# Minibinder mutants against a ChrR-like cupin domain-containing protein

The target was a ChrR-like cupin domain-containing protein.

Target sequence: MPKIFPGLGALDLAAVTFEPFRHGVEIARLSGEGDKGETALLRYAPGASVPMHEHTGLETILVLSGSQSDDDGTYRAGDLVLNHPGSRHRVWSEEGCTVLISWAAPVRILGEG

Starting minibinder sequence: SAERDVFDFLQEVLGLLAESAEGGRSRREKRRLYRRARRAFRRYFRRHPDDVRLVKVARAIRRYIMALMRRLINA

In silico complex, binder last:
């Protein structure tokens, strides 16, 4: 039973500046100087999605609020998702979500069709 | 720089959380990972005592991550 920490939610709303990242997805970069890895907050609007992509390094996702889905399941606040190198999925969020994400290498978008 | 320090620090603590969440870890091992995460947060805040935007975000993330790791120990 995950519990939303009151301080985190309030701080995320007040102290964090998000900017456009992908259609329906915003980013607040916490570390962004390298092209080799990044840690950020991502915020999905309700109904937003990311097309099929391949993880080229370990990607760690901690869901902070709302939910995020892929073909294997739906992940809610408090859930940790590990996407290992070579794995692929598409991801969406019906209700919207905010996640803490760290990736060791950029993902490769596969959706040309 | 403060941005590079945040990156290194968050990668470290997310890695510790991921290790604690993996199956097959004993309660003792999860306690060890918890203490390592706590030390990583202490090192970060010692280097960055100023009340800047990134430090405020890191404090909020600390509370969330440490609570999750505690739940994993007790689960």
């Amino acid at each position: 039973m995950p519990k939303i920490f009151p301080g985190l939610g309030a701080l995320d709303l007040a102290a964090v500046t998000f900017e456009p990242f992908r259609h329906g997805v915003e980013i607040a970069r916490l570390s962004g100087e390298g092209d080799k890895g990044e840690t950020a907050l991502l915020r999905y609007a309700p109904g937003a999605s990311v097309p099929m992509h391949e993880h080229t390094g370990l990607e760690t996702i901690l869901v902070l609020s709302g939910s995020q889905s892929d073909d294997d399941g739906t992940y809610r606040a408090g859930d940790l998702v590990l996407n290992h190198p070579g794995s692929r999925h598409r991801v969406w969020s019906e209700e919207g979500c905010t996640v803490l994400i760290s990736w060791a290498a950029p993902v490769r978008i596969l959706g040309e069709g | 720089s403060a941005e590079r320090d945040v990156f290194d620090f968050l990668q470290e603590v997310l890695g510790l959380l991921a290790e604690s969440a993996e199956g097959g870890r004993s309660r003792r091992e999860k306690r060890r990972l918890y203490r390592r995460a706590r030390r990583a947060f202490r090192r970060y805040f010692r280097r960055h005592p100023d009340d800047v935007r990134l430090v405020k975000v890191a404090r909020a993330i600390r509370r969330y991550i440490m609570a999750l790791m505690r739940r994993l120990i007790n689960a």

All structures and changes in binding were predicted by computer, and none was measured at the bench.

Bearing Tyr64→Glu in helix 3, the binder was predicted to bind far less strongly than the starting design. The tyrosine had rested against target Leu8, Leu62 and Leu64 and hydrogen-bonded to the backbone of target Val63 and Gly78. The mutant could not be placed reliably on the target. Glutamate lacks the ring, and its charge was probably costly to bury among leucines.

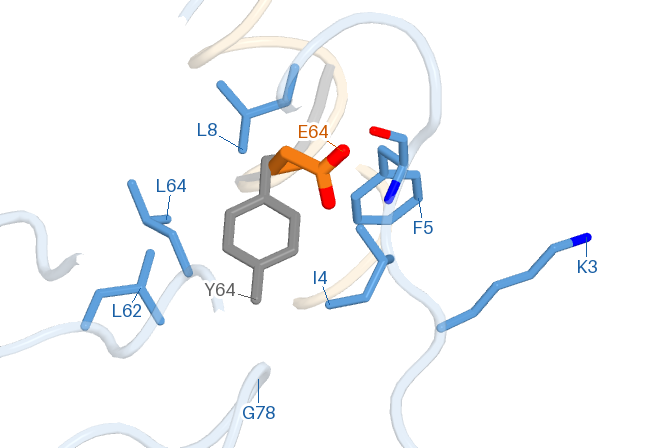
Tyr64→Glu overlaid on the earlier design's pose, with the old side chain gray, the new one orange and target residues, including Leu8, Leu62, Leu64 and Gly78, blue. Only one of the repeated predictions is pictured each time, with dashes for its possible hydrogen bonds; the text goes by what most predictions agree on, which may be fewer bonds.

With Phe7→Lys in place in helix 1, predicted binding fell. The phenylalanine had lain against target Gly37 and Glu38, whereas the mutant's position on the target was uncertain. Glycine leaves the backbone exposed for a flat ring to cover, and a flexible lysine was presumably a poor substitute, even beside an acidic residue.

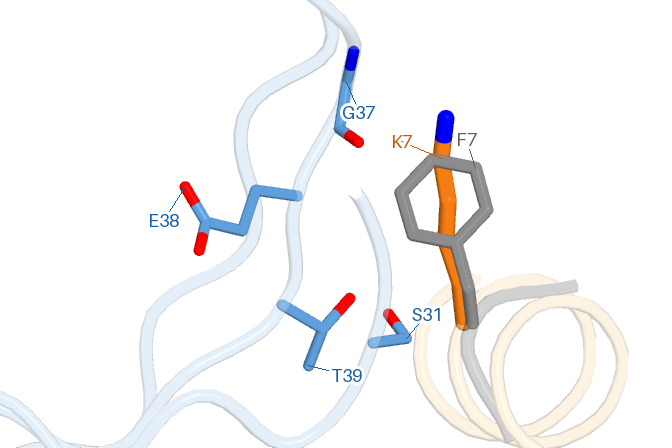
Phe7→Lys with target Ser31, Gly37, Glu38 and Thr39.

Had the binder taken on Tyr64→Asn, the expected result would have been weaker binding. No dependable arrangement of the complex emerged. Asparagine is neutral and can form hydrogen bonds, but it was likely too short and polar to cover the target's leucines and reach the backbone as tyrosine had.

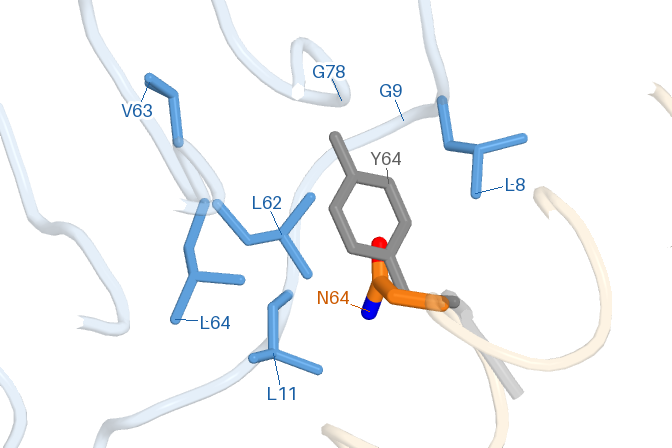
Tyr64→Asn with target Leu8, Leu62, Val63, Leu64 and Gly78.

The model indicated that Ile65→Leu, in helix 3, weakened the interface. The isoleucine had only grazed target Leu62 and Leu100, yet the mutant had no well-defined binding position. Such light contacts did not explain the loss, though moving the side chain's branch may have disturbed the binder's own packing.

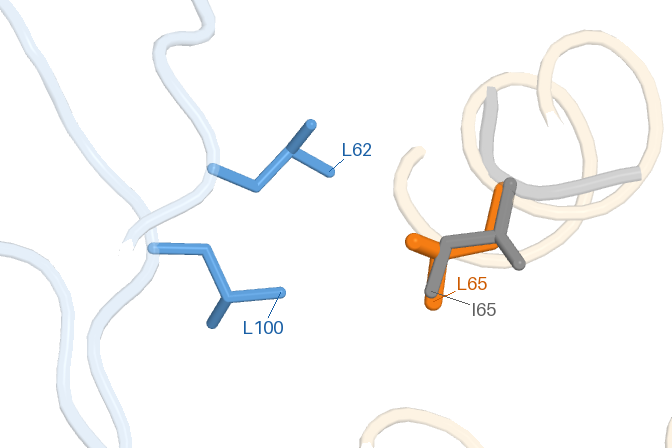
Ile65→Leu with target Leu62 and Leu100.

The computed effect of Gln11→Leu, in helix 1, was strongly negative. The glutamine had made glancing contact with target Ser102, and with leucine the binder's placement became unreliable. An amide can hydrogen-bond to a serine hydroxyl while leucine cannot, so this spot may have needed a polar side chain.

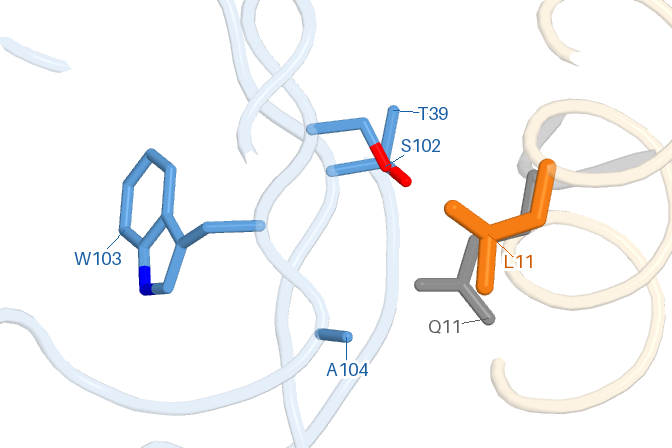
Gln11→Leu with target Thr39, Ser102, Trp103 and Ala104.

Carrying Val57→Ser in helix 3, the binder was predicted to hold the target less tightly. The valine had sat against target Leu30, and the mutant gave no trustworthy complex to compare. Serine, being smaller and polar, probably gave up a useful hydrophobic contact.

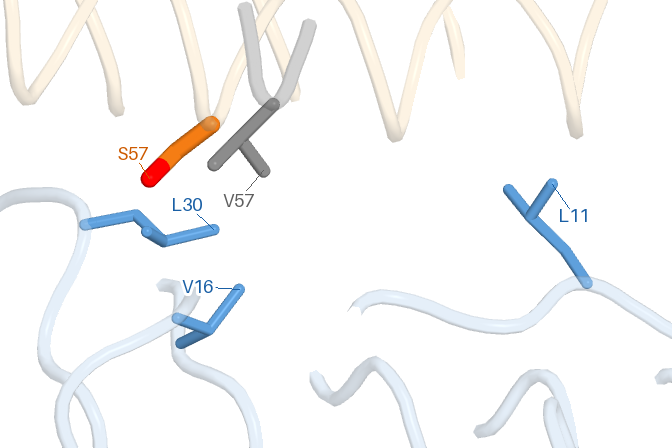
Val57→Ser with target Leu11, Val16 and Leu30.

With Tyr64→Ala in place, modelled binding dropped, and the binder's position was again uncertain. Alanine suits a helix and adds no charge, which suggested that losing the ring's packing and the hydrogen bonds to the target backbone was harmful in itself. The starting design remained the running best.

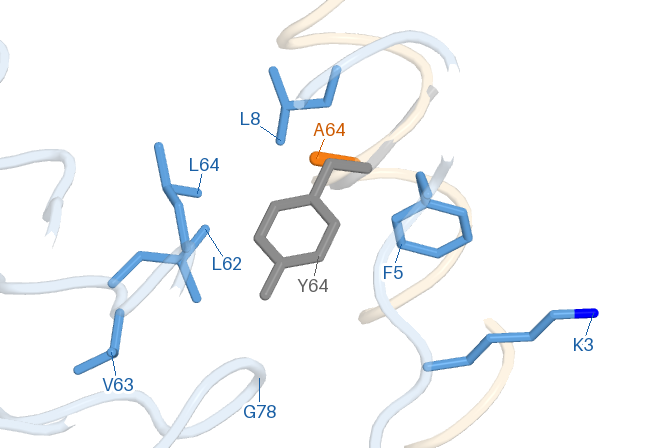
Tyr64→Ala overlaid on the earlier design's pose, with target Leu8, Leu62, Val63, Leu64 and Gly78.

Taking on Leu10→Met in helix 1 resulted in an improvement in predicted binding. The leucine had packed against target Thr39, and methionine kept that contact while also reaching target Leu100. Its longer, unbranched side chain apparently extended further onto the hydrophobic face of the target's strands. This mutant became the running best.

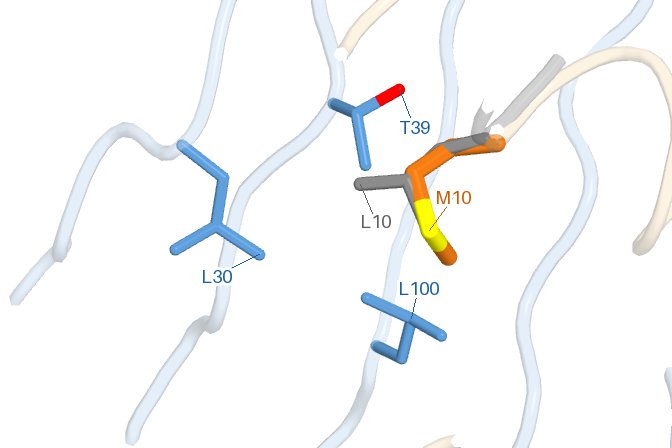
Leu10→Met with target Leu30, Thr39 and Leu100.

According to the model, Lys56→Arg in helix 3 strengthened the interface. The lysine had made no lasting contact with the target, whereas arginine leaned on target Ala15. Further along the helix, binder Ala67 gained contact with target Phe5. Arginine retained the positive charge while offering a broader, flatter end, which may have helped seat the helix. The mutation was carried forward with Met10.

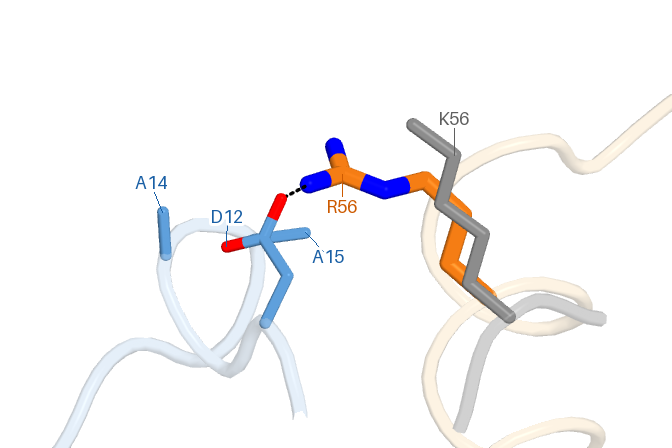
Lys56→Arg with target Asp12, Ala14 and Ala15.

The predicted effect of Phe7→Arg on the running best was strongly negative. The ring that had covered target Gly37 and Glu38 was gone, and the complex could no longer be modelled with confidence. Together with the lysine mutant, this suggested that a positive charge could not replace aromatic packing here, despite the target's nearby glutamates.

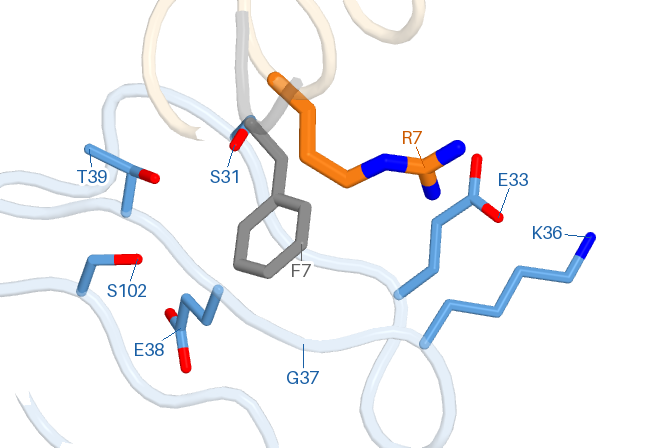
Phe7→Arg with target Glu33, Lys36, Gly37 and Glu38.

Bearing Ala18→Val in helix 1, the binder was expected to bind less strongly. Alanine had just brushed target Leu80 and Leu82, and valine packed against both. However, binder Val57 lost contact with target Leu30, and binder Tyr64 and Ala67 both lost target Phe5. The added bulk seemed to improve the local fit at the expense of helix 3.

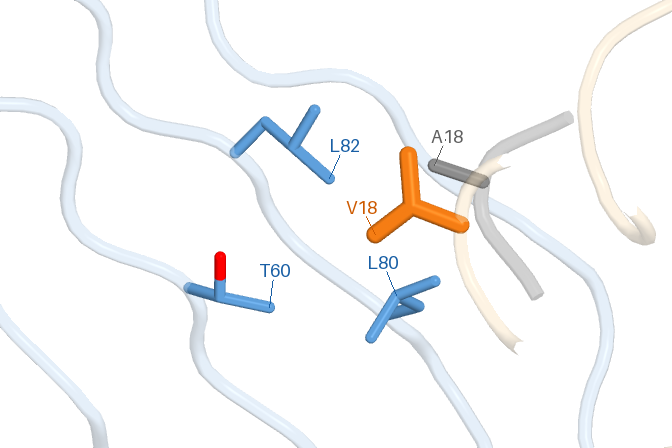
Ala18→Val with target Thr60, Leu80 and Leu82.

With Tyr64→Ala placed alongside Met10 and Arg56, predicted binding fell steeply. Tyrosine had contacted target Phe5, Leu62, Leu64 and Gly78 and hydrogen-bonded to the backbone of target Val63 and Gly78, while alanine scarcely reached target Leu8. Binder Glu3 also parted from target Ser31, and binder Ala67 from target Phe5. A new hydrogen bond from binder Arg71 to the backbone of target Ile4 evidently did not compensate.

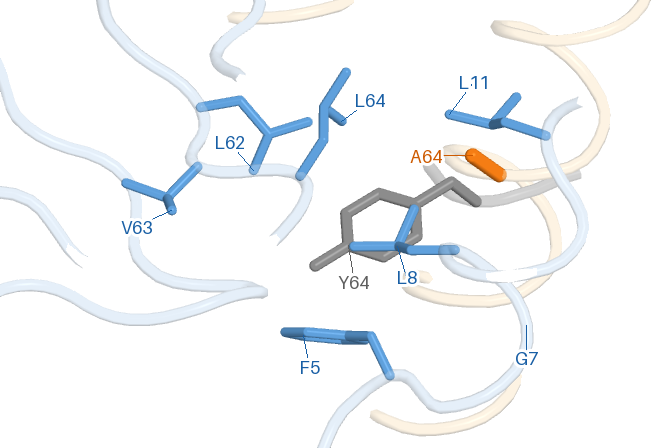
Tyr64→Ala with target Phe5, Leu8, Leu62, Val63 and Leu64.

When the binder took on Phe9→Leu in helix 1, the result was a large improvement in predicted binding. Neither side chain had a consistent contact with the target, and the changes appeared elsewhere. Binder Arg53 gained hydrogen bonds to target Thr17 and the backbone of target Ala15, and binder Leu54 met target Leu30, although binder Met10 lost target Leu100. The benefit was presumably indirect, perhaps because the smaller residue let the binder's helices settle differently. Leu9 joined Met10 and Arg56 in the running best.

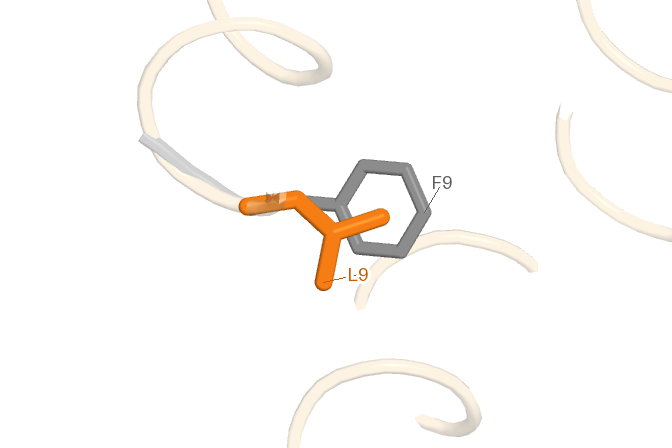
Phe9→Leu, with no target residue near enough to be drawn.

The model indicated that Ala18→Ile greatly weakened the interface. In the running best, alanine already rested on target Leu82, and isoleucine engaged target Leu80 as well. Meanwhile, binder Leu14 lost target Leu100, and binder Arg53 lost both its packing and its backbone hydrogen bond with target Ala15. As with valine, a larger, beta-branched residue added local contact but appeared to unseat other parts of the binder.

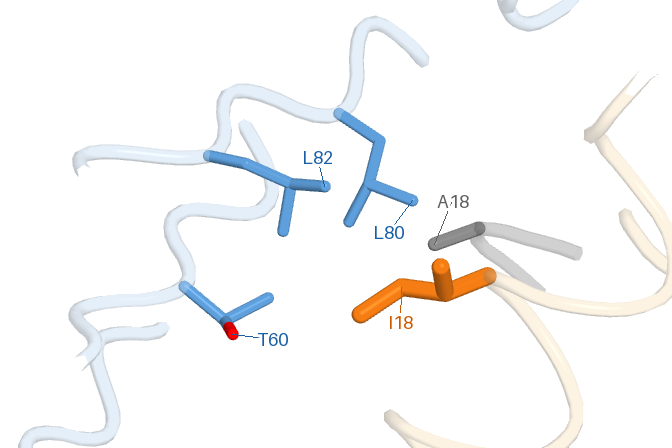
Ala18→Ile with target Thr60, Leu80 and Leu82.

The computed effect of Tyr64→Ala on the running best, now carrying Leu9, was negative. Alanine lay against target Leu8, but the tyrosine's contacts with target Leu62 and Leu64 and its hydrogen bonds to the target backbone disappeared. Binder Leu68 picked up target Phe5, while binder Leu14 lost target Leu62. The interface seemed to adjust around the gap without making up for it.

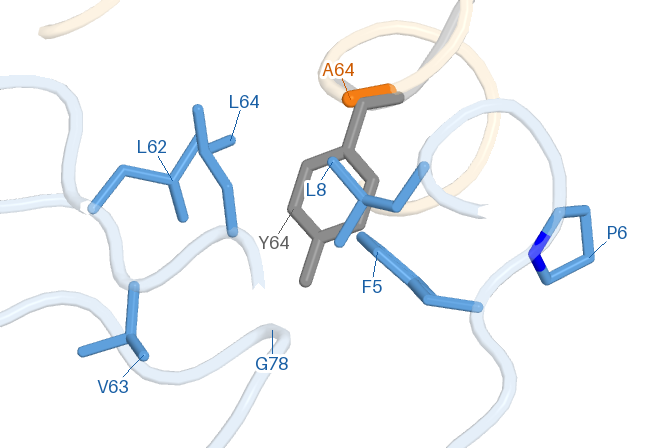
Tyr64→Ala with target Phe5, Leu8, Leu62, Leu64 and Gly78.

Bearing Tyr64→Glu, the same running best was predicted to bind far less strongly. Glutamate touched target Phe5 but reproduced neither the tyrosine's leucine contacts nor its hydrogen bonds. Binder Leu14 and Leu17 both came away from target Leu62, suggesting that a charge in this hydrophobic patch disturbed helix 1 too.

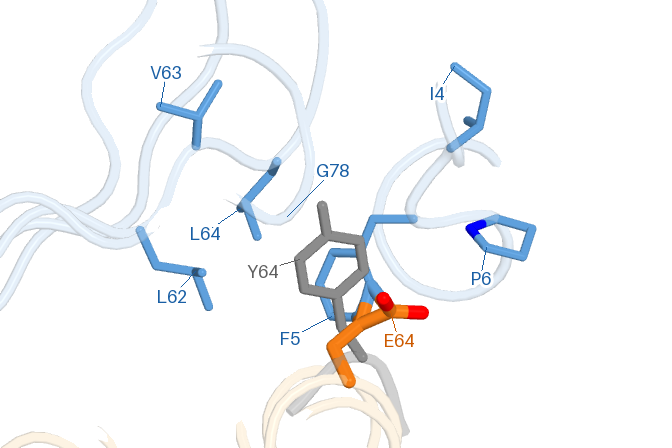
Tyr64→Glu with target Phe5, Leu62, Val63, Leu64 and Gly78.

With Arg71→Tyr in place in helix 3, modelled binding fell sharply. The arginine had no stable partner on the target, and tyrosine only skimmed target Met1, Pro2 and Lys3. Binder Arg53 also lost its hydrogen bond to target Thr17. These small contact changes did not readily account for so large a drop.

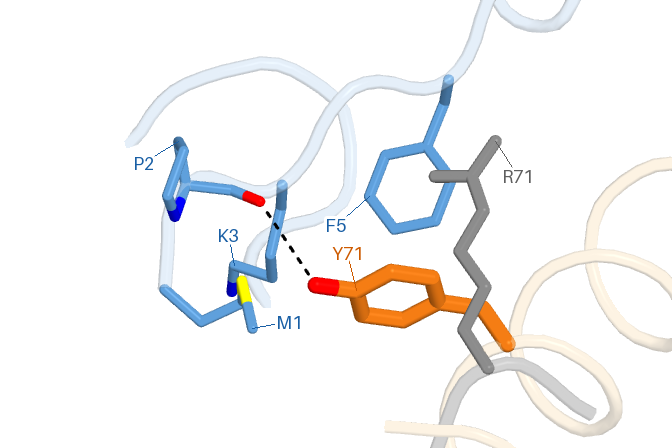
Arg71→Tyr with target Met1, Pro2, Lys3 and Phe5.

The best design overall combined Phe9→Leu, Leu10→Met and Lys56→Arg, and was predicted to bind far better than the starting design, with a confidently modelled interface.

Final minibinder sequence: SAERDVFDLMQEVLGLLAESAEGGRSRREKRRLYRRARRAFRRYFRRHPDDVRLVRVARAIRRYIMALMRRLINA

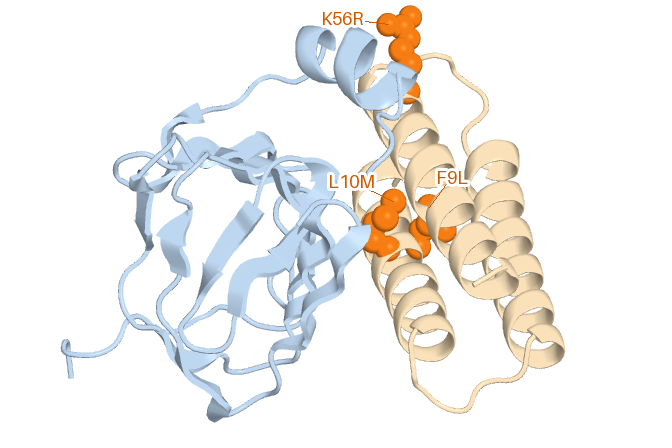
The whole final complex, with the target pale blue, the binder pale orange and the side chains that differ from the start shown as orange spheres.

The predictions favored a binder that laid hydrophobic side chains from helices 1 and 3 across the target's leucine-rich surface. Binder Tyr64 was the best-supported anchor, pairing a ring against target Leu62 and Leu64 with hydrogen bonds to the backbone of target Val63 and Gly78. Binder Leu14, Leu17, Ile65 and Leu68 also gathered on target Leu62, while binder Leu14 and Ile61 covered target Leu100, and binder Val6, Leu54 and Val57 surrounded target Leu30.

Around that core, the predictions favored a ring at binder position 7 over target Gly37 and Glu38, methionine at 10 against target Thr39, and a small alanine at 18 against target Leu82. Polar residues fitted where they had partners, with binder Gln11 hydrogen-bonding to target Ser102, and binder Arg53 to target Ala15 and Thr17. Binder Leu9, Arg56 and Arg71 were each preferred to the one alternative compared, although none was among the final design's main contacts.

The changes to avoid, as modelled, were small, polar or charged replacements for binder Tyr64, a positive charge at 7, serine at 57, leucine at 11 or 65, tyrosine at 71, and beta-branched bulk at 18, where closer local packing came with lost contacts elsewhere.